The target is a PID domain-containing protein from Caenorhabditis, possibly just one domain of it.

Target sequence: MSAVYLGVEEIGAEIQCKSSNRSLEEKLIEQIENQQLCGKIKRSSNDPKNEILIEISKFGLKIVHRKSSDVILRVPLLQLVVFTTFNDGYGKTNAIILESSEKRFKCHLVQFATDADASKMCKMVQGCFQEAEEARMLLDNTEPPSPSNPELFHK

Starting binder sequence: DEDEFFELMLEILESLAEMIEAGRKRGRKVQIFVSPPFLDIVSYYFKGKRDEEEVEKFFERFRRR

Structure prediction before any mutation:
Amino acid sequence: MSAVYLGVEEIGAEIQCKSSNRSLEEKLIEQIENQQLCGKIKRSSNDPKNEILIEISKFGLKIVHRKSSDVILRVPLLQLVVFTTFNDGYGKTNAIILESSEKRFKCHLVQFATDADASKMCKMVQGCFQEAEEARMLLDNTEPPSPSNPELFHK
Amino acid sequence: DEDEFFELMLEILESLAEMIEAGRKRGRKVQIFVSPPFLDIVSYYFKGKRDEEEVEKFFERFRRR
């Protein structure tokens, strides 16, 4: 699926609203908008170097450069926290890809070329997630991976 | 530590659920898809820590997308 890569921000434990004058979603959106204001994350781009293809499969989410086909990002389904889309208020549809790795969260921002492309991507994501859910149900009597695996969740 | 990492994951999921419920407030269309293998790990962790029925009720809202 064709899109434009706008940027990435690493999210740490400070995203938690300990002082809690705002919900966490308000802080996430605010952080993205602040990164756009300071130039770290783009609002849009016409630069061909930022043109990408987004793919989703049973192996996870993959992003490649459109021209070179070099892989920019590969997120296994286990590490894919969310895929969420929202309108940017200027007629474009953006997506946030939140991944979890090594006790860190990275928030990638992409923008679809058309709303039809965004809708198609959402259907592909929904289909892949529904298949993963159905596979889990067939293995319902098996225990999921232990959260006490020390190599994965080391302090 | 492990507990802090999972509590952060839960807070992120709670925030996304609130975004879904609030999603049309400014005329914005918001869709959220949460990965089922990720949900399985987090829900299993919390079933060992909290009331199992409450954990299942919370995580079920993400599994019907």

All structures and binding outcomes here are predictions, with no experimental measurements behind them.

## Mutant 1: E2V and S35I

The binder takes E2V in its first helix and S35I in a loop. The starting design cannot be placed reliably on the target, so what the old residues touch is unknown. The mutant comes out behind in the prediction. Its placement is also uncertain, leaving no contacts to explain the result, and the starting design remains the current lead.

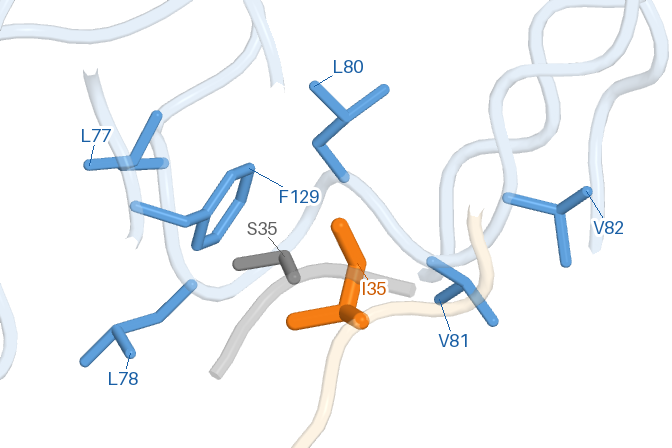
S35I near target L77, L78, L80, V81, V82 and F129, with the old side chain in gray, the new one in orange and target residues in blue. Throughout, dashed lines are the polar contacts of just the one model drawn; only those that persist from model to model count as bonds in the text.

## Mutant 2: S35A

S35A removes the hydroxyl from the same loop serine, whose partners are unknown. This swap comes out ahead in the prediction, and the mutant becomes the current lead. The binder now has a well-defined position, with A35 resting against target V81 and F129 and forming a backbone-to-backbone hydrogen bond with V81. A small nonpolar side chain probably suits this hydrophobic spot better than a hydroxyl, which is costly to bury without a partner.

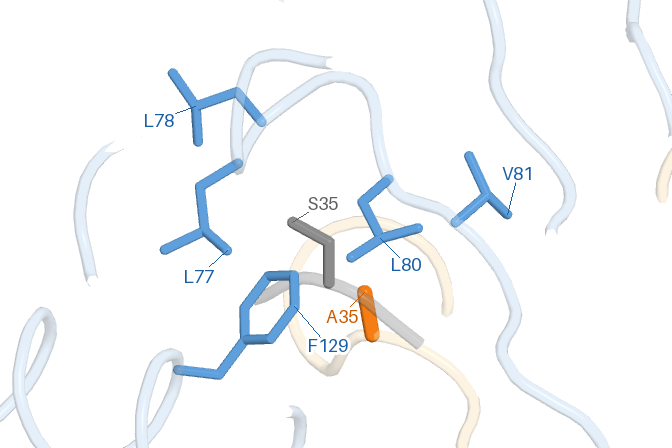
S35A beside target L77, L78, L80, V81 and F129.

## Mutant 3: I20L and F33V

I20L changes a first-helix residue with no lasting target contact. F33V shrinks a strand residue that lies against target V125, Q126 and F129 and pairs its backbone with target F83. Together they come out ahead in the prediction, and both are kept.

L20 stays out of the interface. V33 retains the backbone bond and touches target C122, Q126 and F129, while binder Q31 also gains contact with C122. Valine favors strand geometry and may let this strand settle more closely, though its effect cannot be separated from that of I20L.

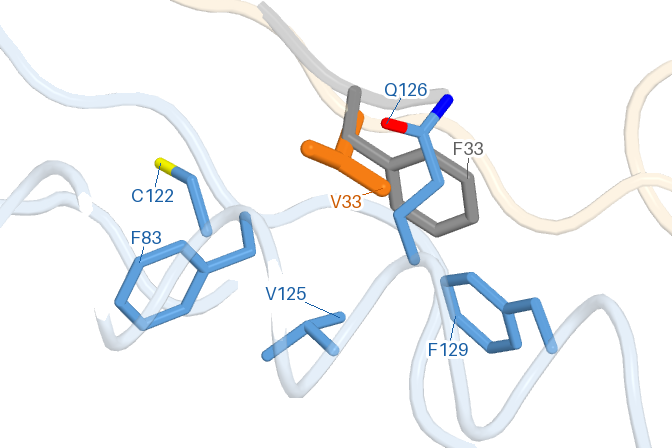
F33V with target F83, C122, V125, Q126 and F129.

## Mutant 4: M9A and R28L

M9A shortens a first-helix methionine that leans on target F105, and R28L replaces a loop arginine that only grazes target N87 and G89. The prediction puts this mutant far ahead, making it the current lead.

A9 still reaches F105. Binder L28 now sits against target N87, and neighboring binder K29 gains a hydrogen bond between its backbone and that of N87. Extended backbone pairing could explain the gain, as could less crowding at F105, but neither swap is tested alone.

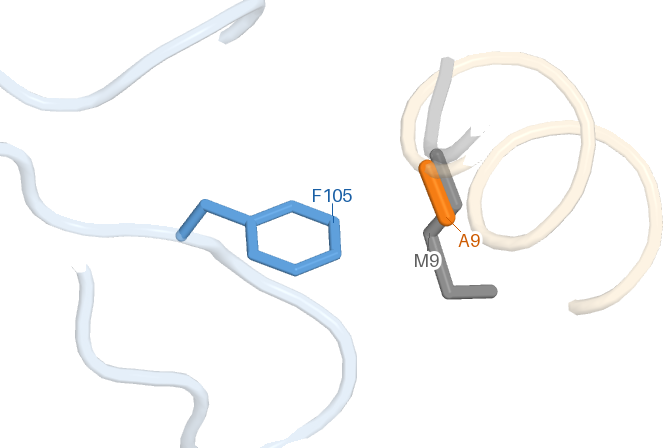
M9A next to target F105.

## Mutant 5: F5G and A35K

F5G strips away a first-helix ring that contacts target K103 and F105. A35K puts a long, charged side chain where alanine meets target V81 and F129. The pair comes out far behind in the prediction and is dropped.

G5 hardly reaches its former partners. K35 keeps the alanine's contacts and adds a hydrogen bond to the backbone of target L78. Losing the ring, loosening the helix with glycine and placing a charge in hydrophobic surroundings are all plausible costs.

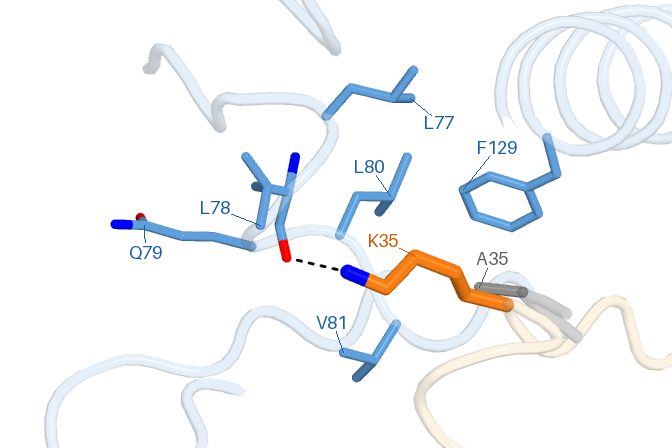
A35K among target L77, L78, Q79, L80, V81 and F129.

## Mutant 6: L16I

L16I moves the branch point of a first-helix side chain that nestles against target L28, V82 and T84. In the prediction it comes out behind the current lead, so leucine stays.

I16 loses T84. Farther away, binder V33 gains target V125, but binder L28 loses its contact with target N87, and binder K29 its backbone bond there. Branching next to the backbone may shift the helix enough to disturb the loop.

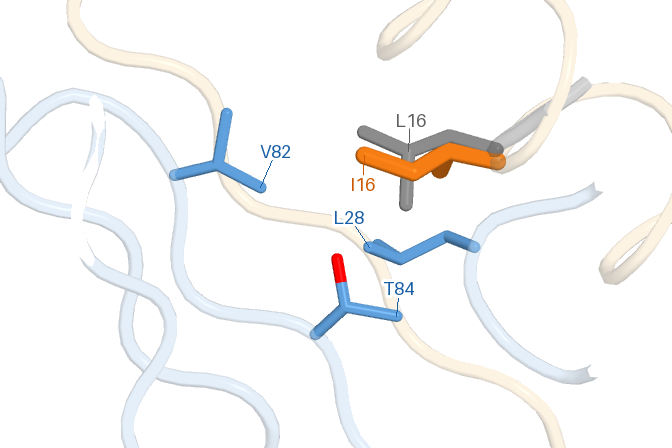
L16I facing target L28, V82 and T84.

## Mutant 7: K49M

K49M removes a charge from the binder's second helix, at a site with no consistent target partner. The predicted result is about level, and the current lead stands. M49 finds no partner either, which probably explains the indifference. The backbone bond from binder K29 to target N87 disappears without evident cost.

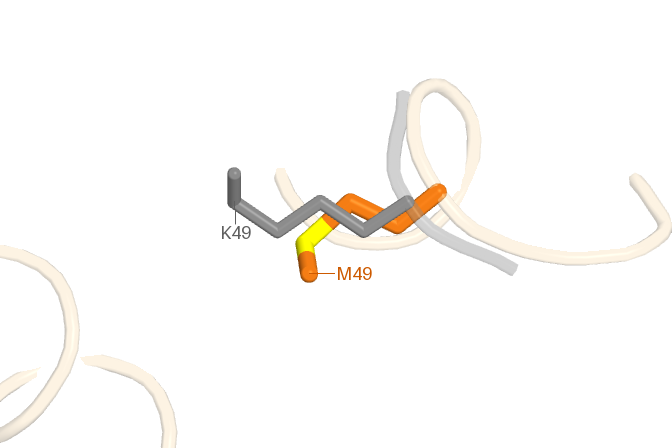
K49M, with no target residue near enough to draw.

## Mutant 8: F5Y and Q31N

F5Y adds a hydroxyl to the ring beside target K103 and F105. Q31N shortens a strand residue that pairs with the backbone of target T85, touches target S119 and C122, and hydrogen-bonds to S119. This mutant roughly ties in the prediction, and neither swap is kept.

Y5 preserves the ring's contacts and adds a hydrogen bond to target S100. N31 keeps the backbone pairing but trades S119 and C122 for a further hydrogen bond to T85. Both swaps may be harmless, or a gain may offset a loss.

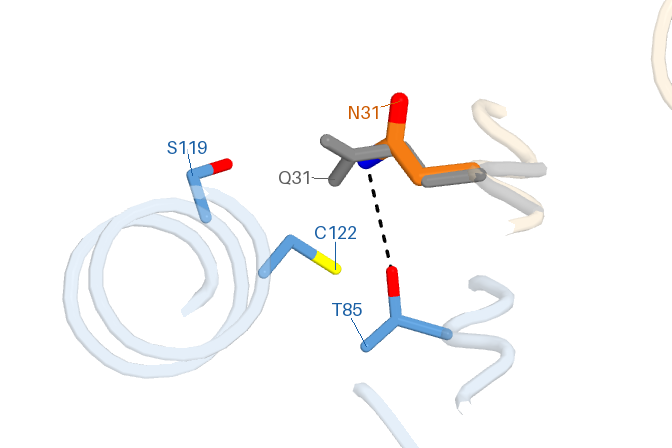
Q31N with target T85, S119 and C122.

## Mutant 9: E2Q

E2Q neutralizes a glutamate near the binder's N terminus that just brushes target K103. The prediction is essentially unchanged, and the swap is set aside. Q2 makes equally faint contact, suggesting that attraction between the glutamate and this lysine contributes little.

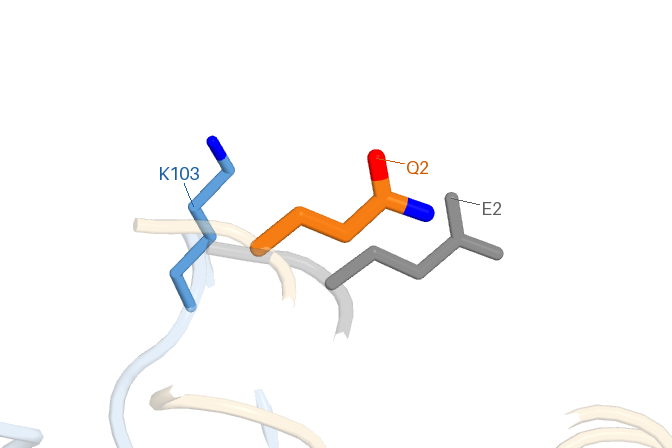
E2Q near target K103.

## Mutant 10: D40S

D40S replaces a second-helix aspartate that lies near another negative charge, target E133. It comes out about even in the prediction and is not carried forward.

S40 has no stable target contact. Elsewhere, binder E11 comes to rest on target L24, and binder K29 loses its backbone bond with target N87. The repulsion may be weak to begin with, or these other shifts may cancel the benefit of removing it.

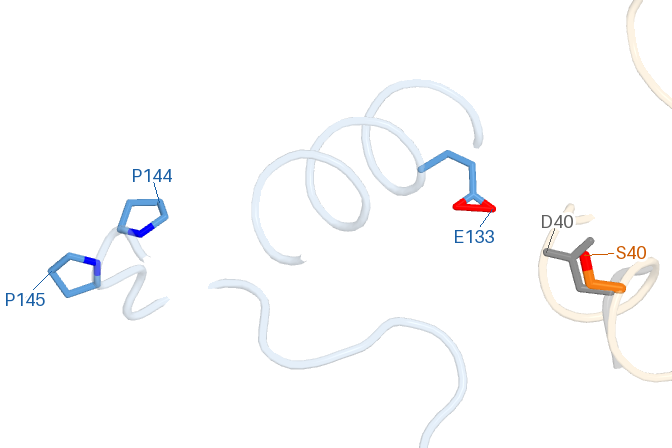
D40S with target E133, P144 and P145.

## Mutant 11: A35I

A35I enlarges the loop alanine that sits on target V81 and F129. The mutant falls behind in the prediction, so alanine is retained.

I35 holds the existing contacts and adds target L78, yet binder L28 slips off target N87 and binder K29 loses its backbone bond there. Bulk at one end of the strand may displace the other end. This agrees with the earlier setbacks involving isoleucine and lysine here, although each came with a second swap.

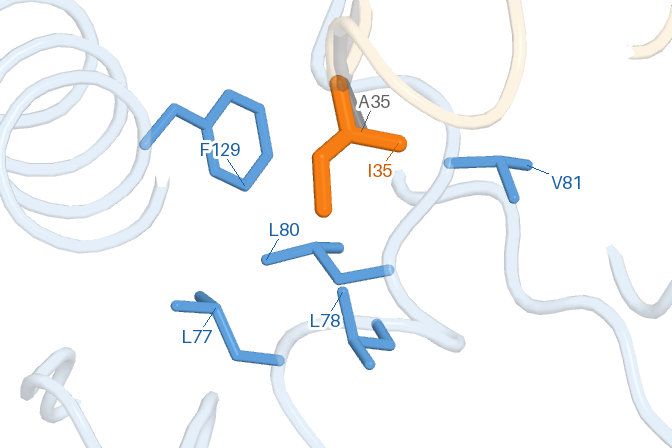
A35I beside target L77, L78, L80, V81 and F129.

## Mutant 12: F5L and S15T

F5L replaces the aromatic ring against target K103 and F105. S15T adds a methyl group to a first-helix serine that touches target L28 and hydrogen-bonds to its backbone. The combination comes out behind in the prediction and is discarded.

L5 keeps the same partners. T15 contacts target L24, E25 and L28, with its hydrogen bond redirected to the backbone of L24. Leucine may cover F105 less well than a ring, or threonine may fit the helix poorly; the contacts do not settle which.

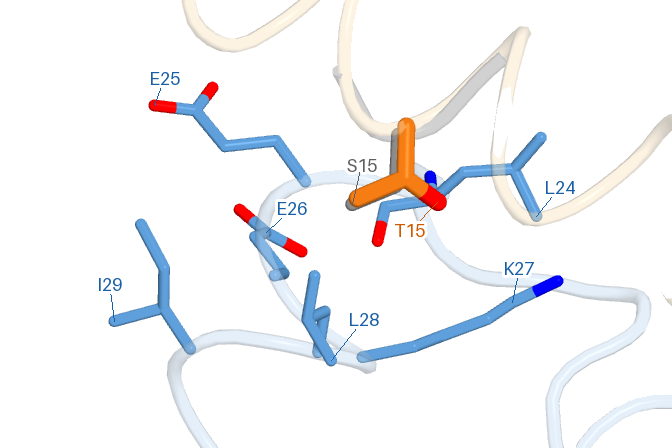
S15T alongside target L24, E25, E26, K27, L28 and I29.

## Mutant 13: E11Y and L16H

In the first helix, E11Y replaces a glutamate that forms a salt bridge with target K27, and L16H replaces the leucine against target L28, V82 and T84. The prediction places this mutant behind, leaving the current lead intact.

Y11 has no lasting partner. H16 touches and hydrogen-bonds to T84 but gives up target L28 and V82, and binder S15 also loses its hold on target L28. The new polar bond probably cannot repay the lost salt bridge and hydrophobic contact.

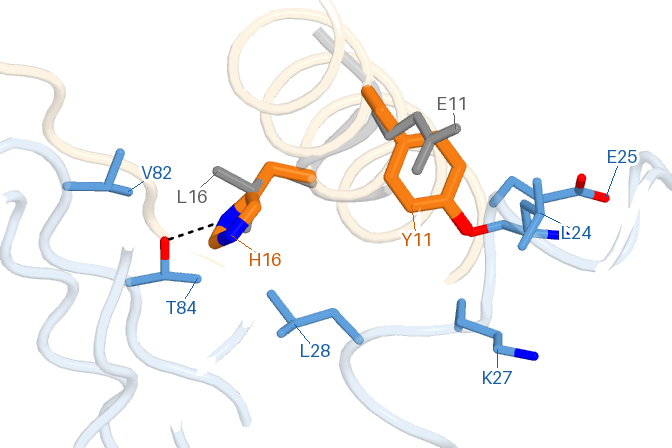
L16H and E11Y with target L24, E25, K27, L28, V82 and T84.

## Mutant 14: K29Q and Q31M

K29Q alters the loop lysine whose backbone pairs with target N87. Q31M alters the strand glutamine that pairs with target T85 and touches target S119 and C122. Both old residues hydrogen-bond to S119. These swaps come out behind in the prediction and are not kept.

Q29 still has a backbone hydrogen bond to N87, and M31 preserves the pairing and packing, but neither hydrogen-bonds to S119. Mutant 8 tolerates losing that bond from position 31, so the cost may lie in leaving S119 unpartnered by either position, or in removing the lysine's charge.

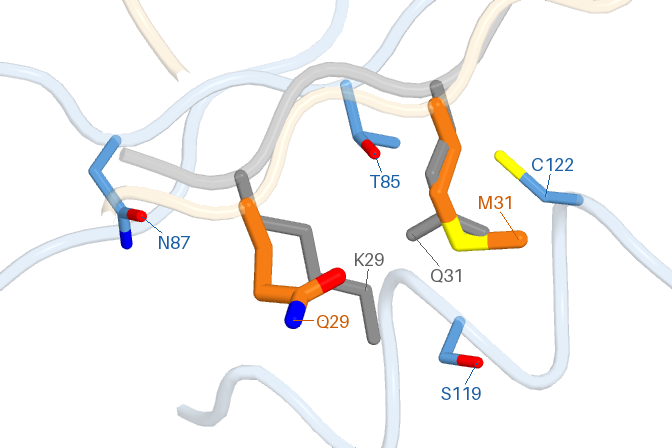
Q31M and K29Q with target T85, N87, S119 and C122.

## Mutant 15: E18R

E18R reverses the charge of a first-helix residue lying against target E25. The mutant runs about level with the current lead in the prediction and is not adopted. R18 only skims target E26 and K27, and binder S15 loses its hydrogen bond to target L28. No salt bridge forms despite the nearby glutamates, which may be why the positive charge brings no benefit.

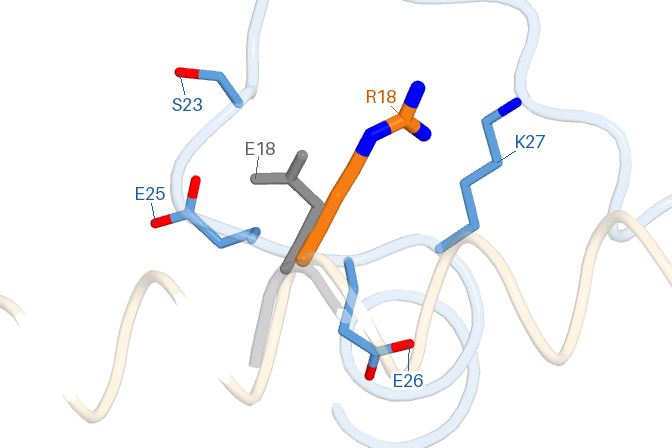
E18R near target S23, E25, E26 and K27.

## Mutant 16: E18D

E18D keeps the negative charge but shortens the same side chain next to target E25. The prediction shows no real difference, so glutamate stays. D18 makes only glancing contact with target E25 and E26. Taken with E18R, this suggests a peripheral position where neither charge nor length matters much.

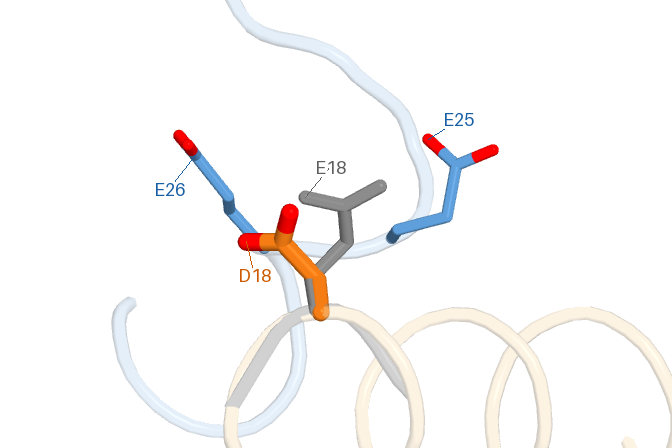
E18D near target E25 and E26.

## What this target wants from a binder

The best design overall is mutant 4, which carries M9A, I20L, R28L, F33V and S35A. It comes out far ahead of the starting design in the prediction and has a confidently modelled interface.

Final binder sequence: DEDEFFELALEILESLAEMLEAGRKRGLKVQIVVAPPFLDIVSYYFKGKRDEEEVEKFFERFRRR

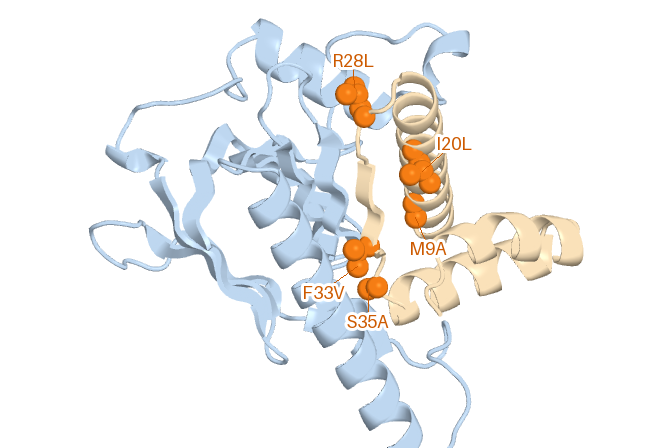
The whole final complex, with the target in pale blue, the binder in pale orange and side chains that differ from the start as orange spheres.

The predictions favor a binder whose strand and flanking loops pair with a target strand, joining the backbones of binder K29, Q31, V33 and A35 to target N87, T85, F83 and V81, respectively. Alanine at position 35 has the clearest support, beating both serine and isoleucine in single swaps. Valine at 33 and leucine at 28 belong to favored pairs, without individual proof. A side chain at 29 or 31 that can hydrogen-bond to target S119 also appears useful.

The binder's first helix supplies the other main surface. Here the predictions favor leucine at 16, against target L28, V82 and T84. Paired swaps point more tentatively to an aromatic ring at 5 and alanine at 9 beside target F105, glutamate at 11 for target K27, and serine at 15 for the backbone of target L28. Binder L8, I12, M19, V34, P36, F38 and I41 add nonpolar contacts in the model but are untested.

The changes to avoid, by these predictions, are added bulk at 35 and isoleucine at 16, and probably also a polar residue at 16 or loss of the ring at 5. The charge changes tried at binder positions 2, 18, 40 and 49 make little difference. Predicted binding seems to depend more on side chains that let helix and strand sit on the target together, since a swap that adds a local contact can cost others across the interface.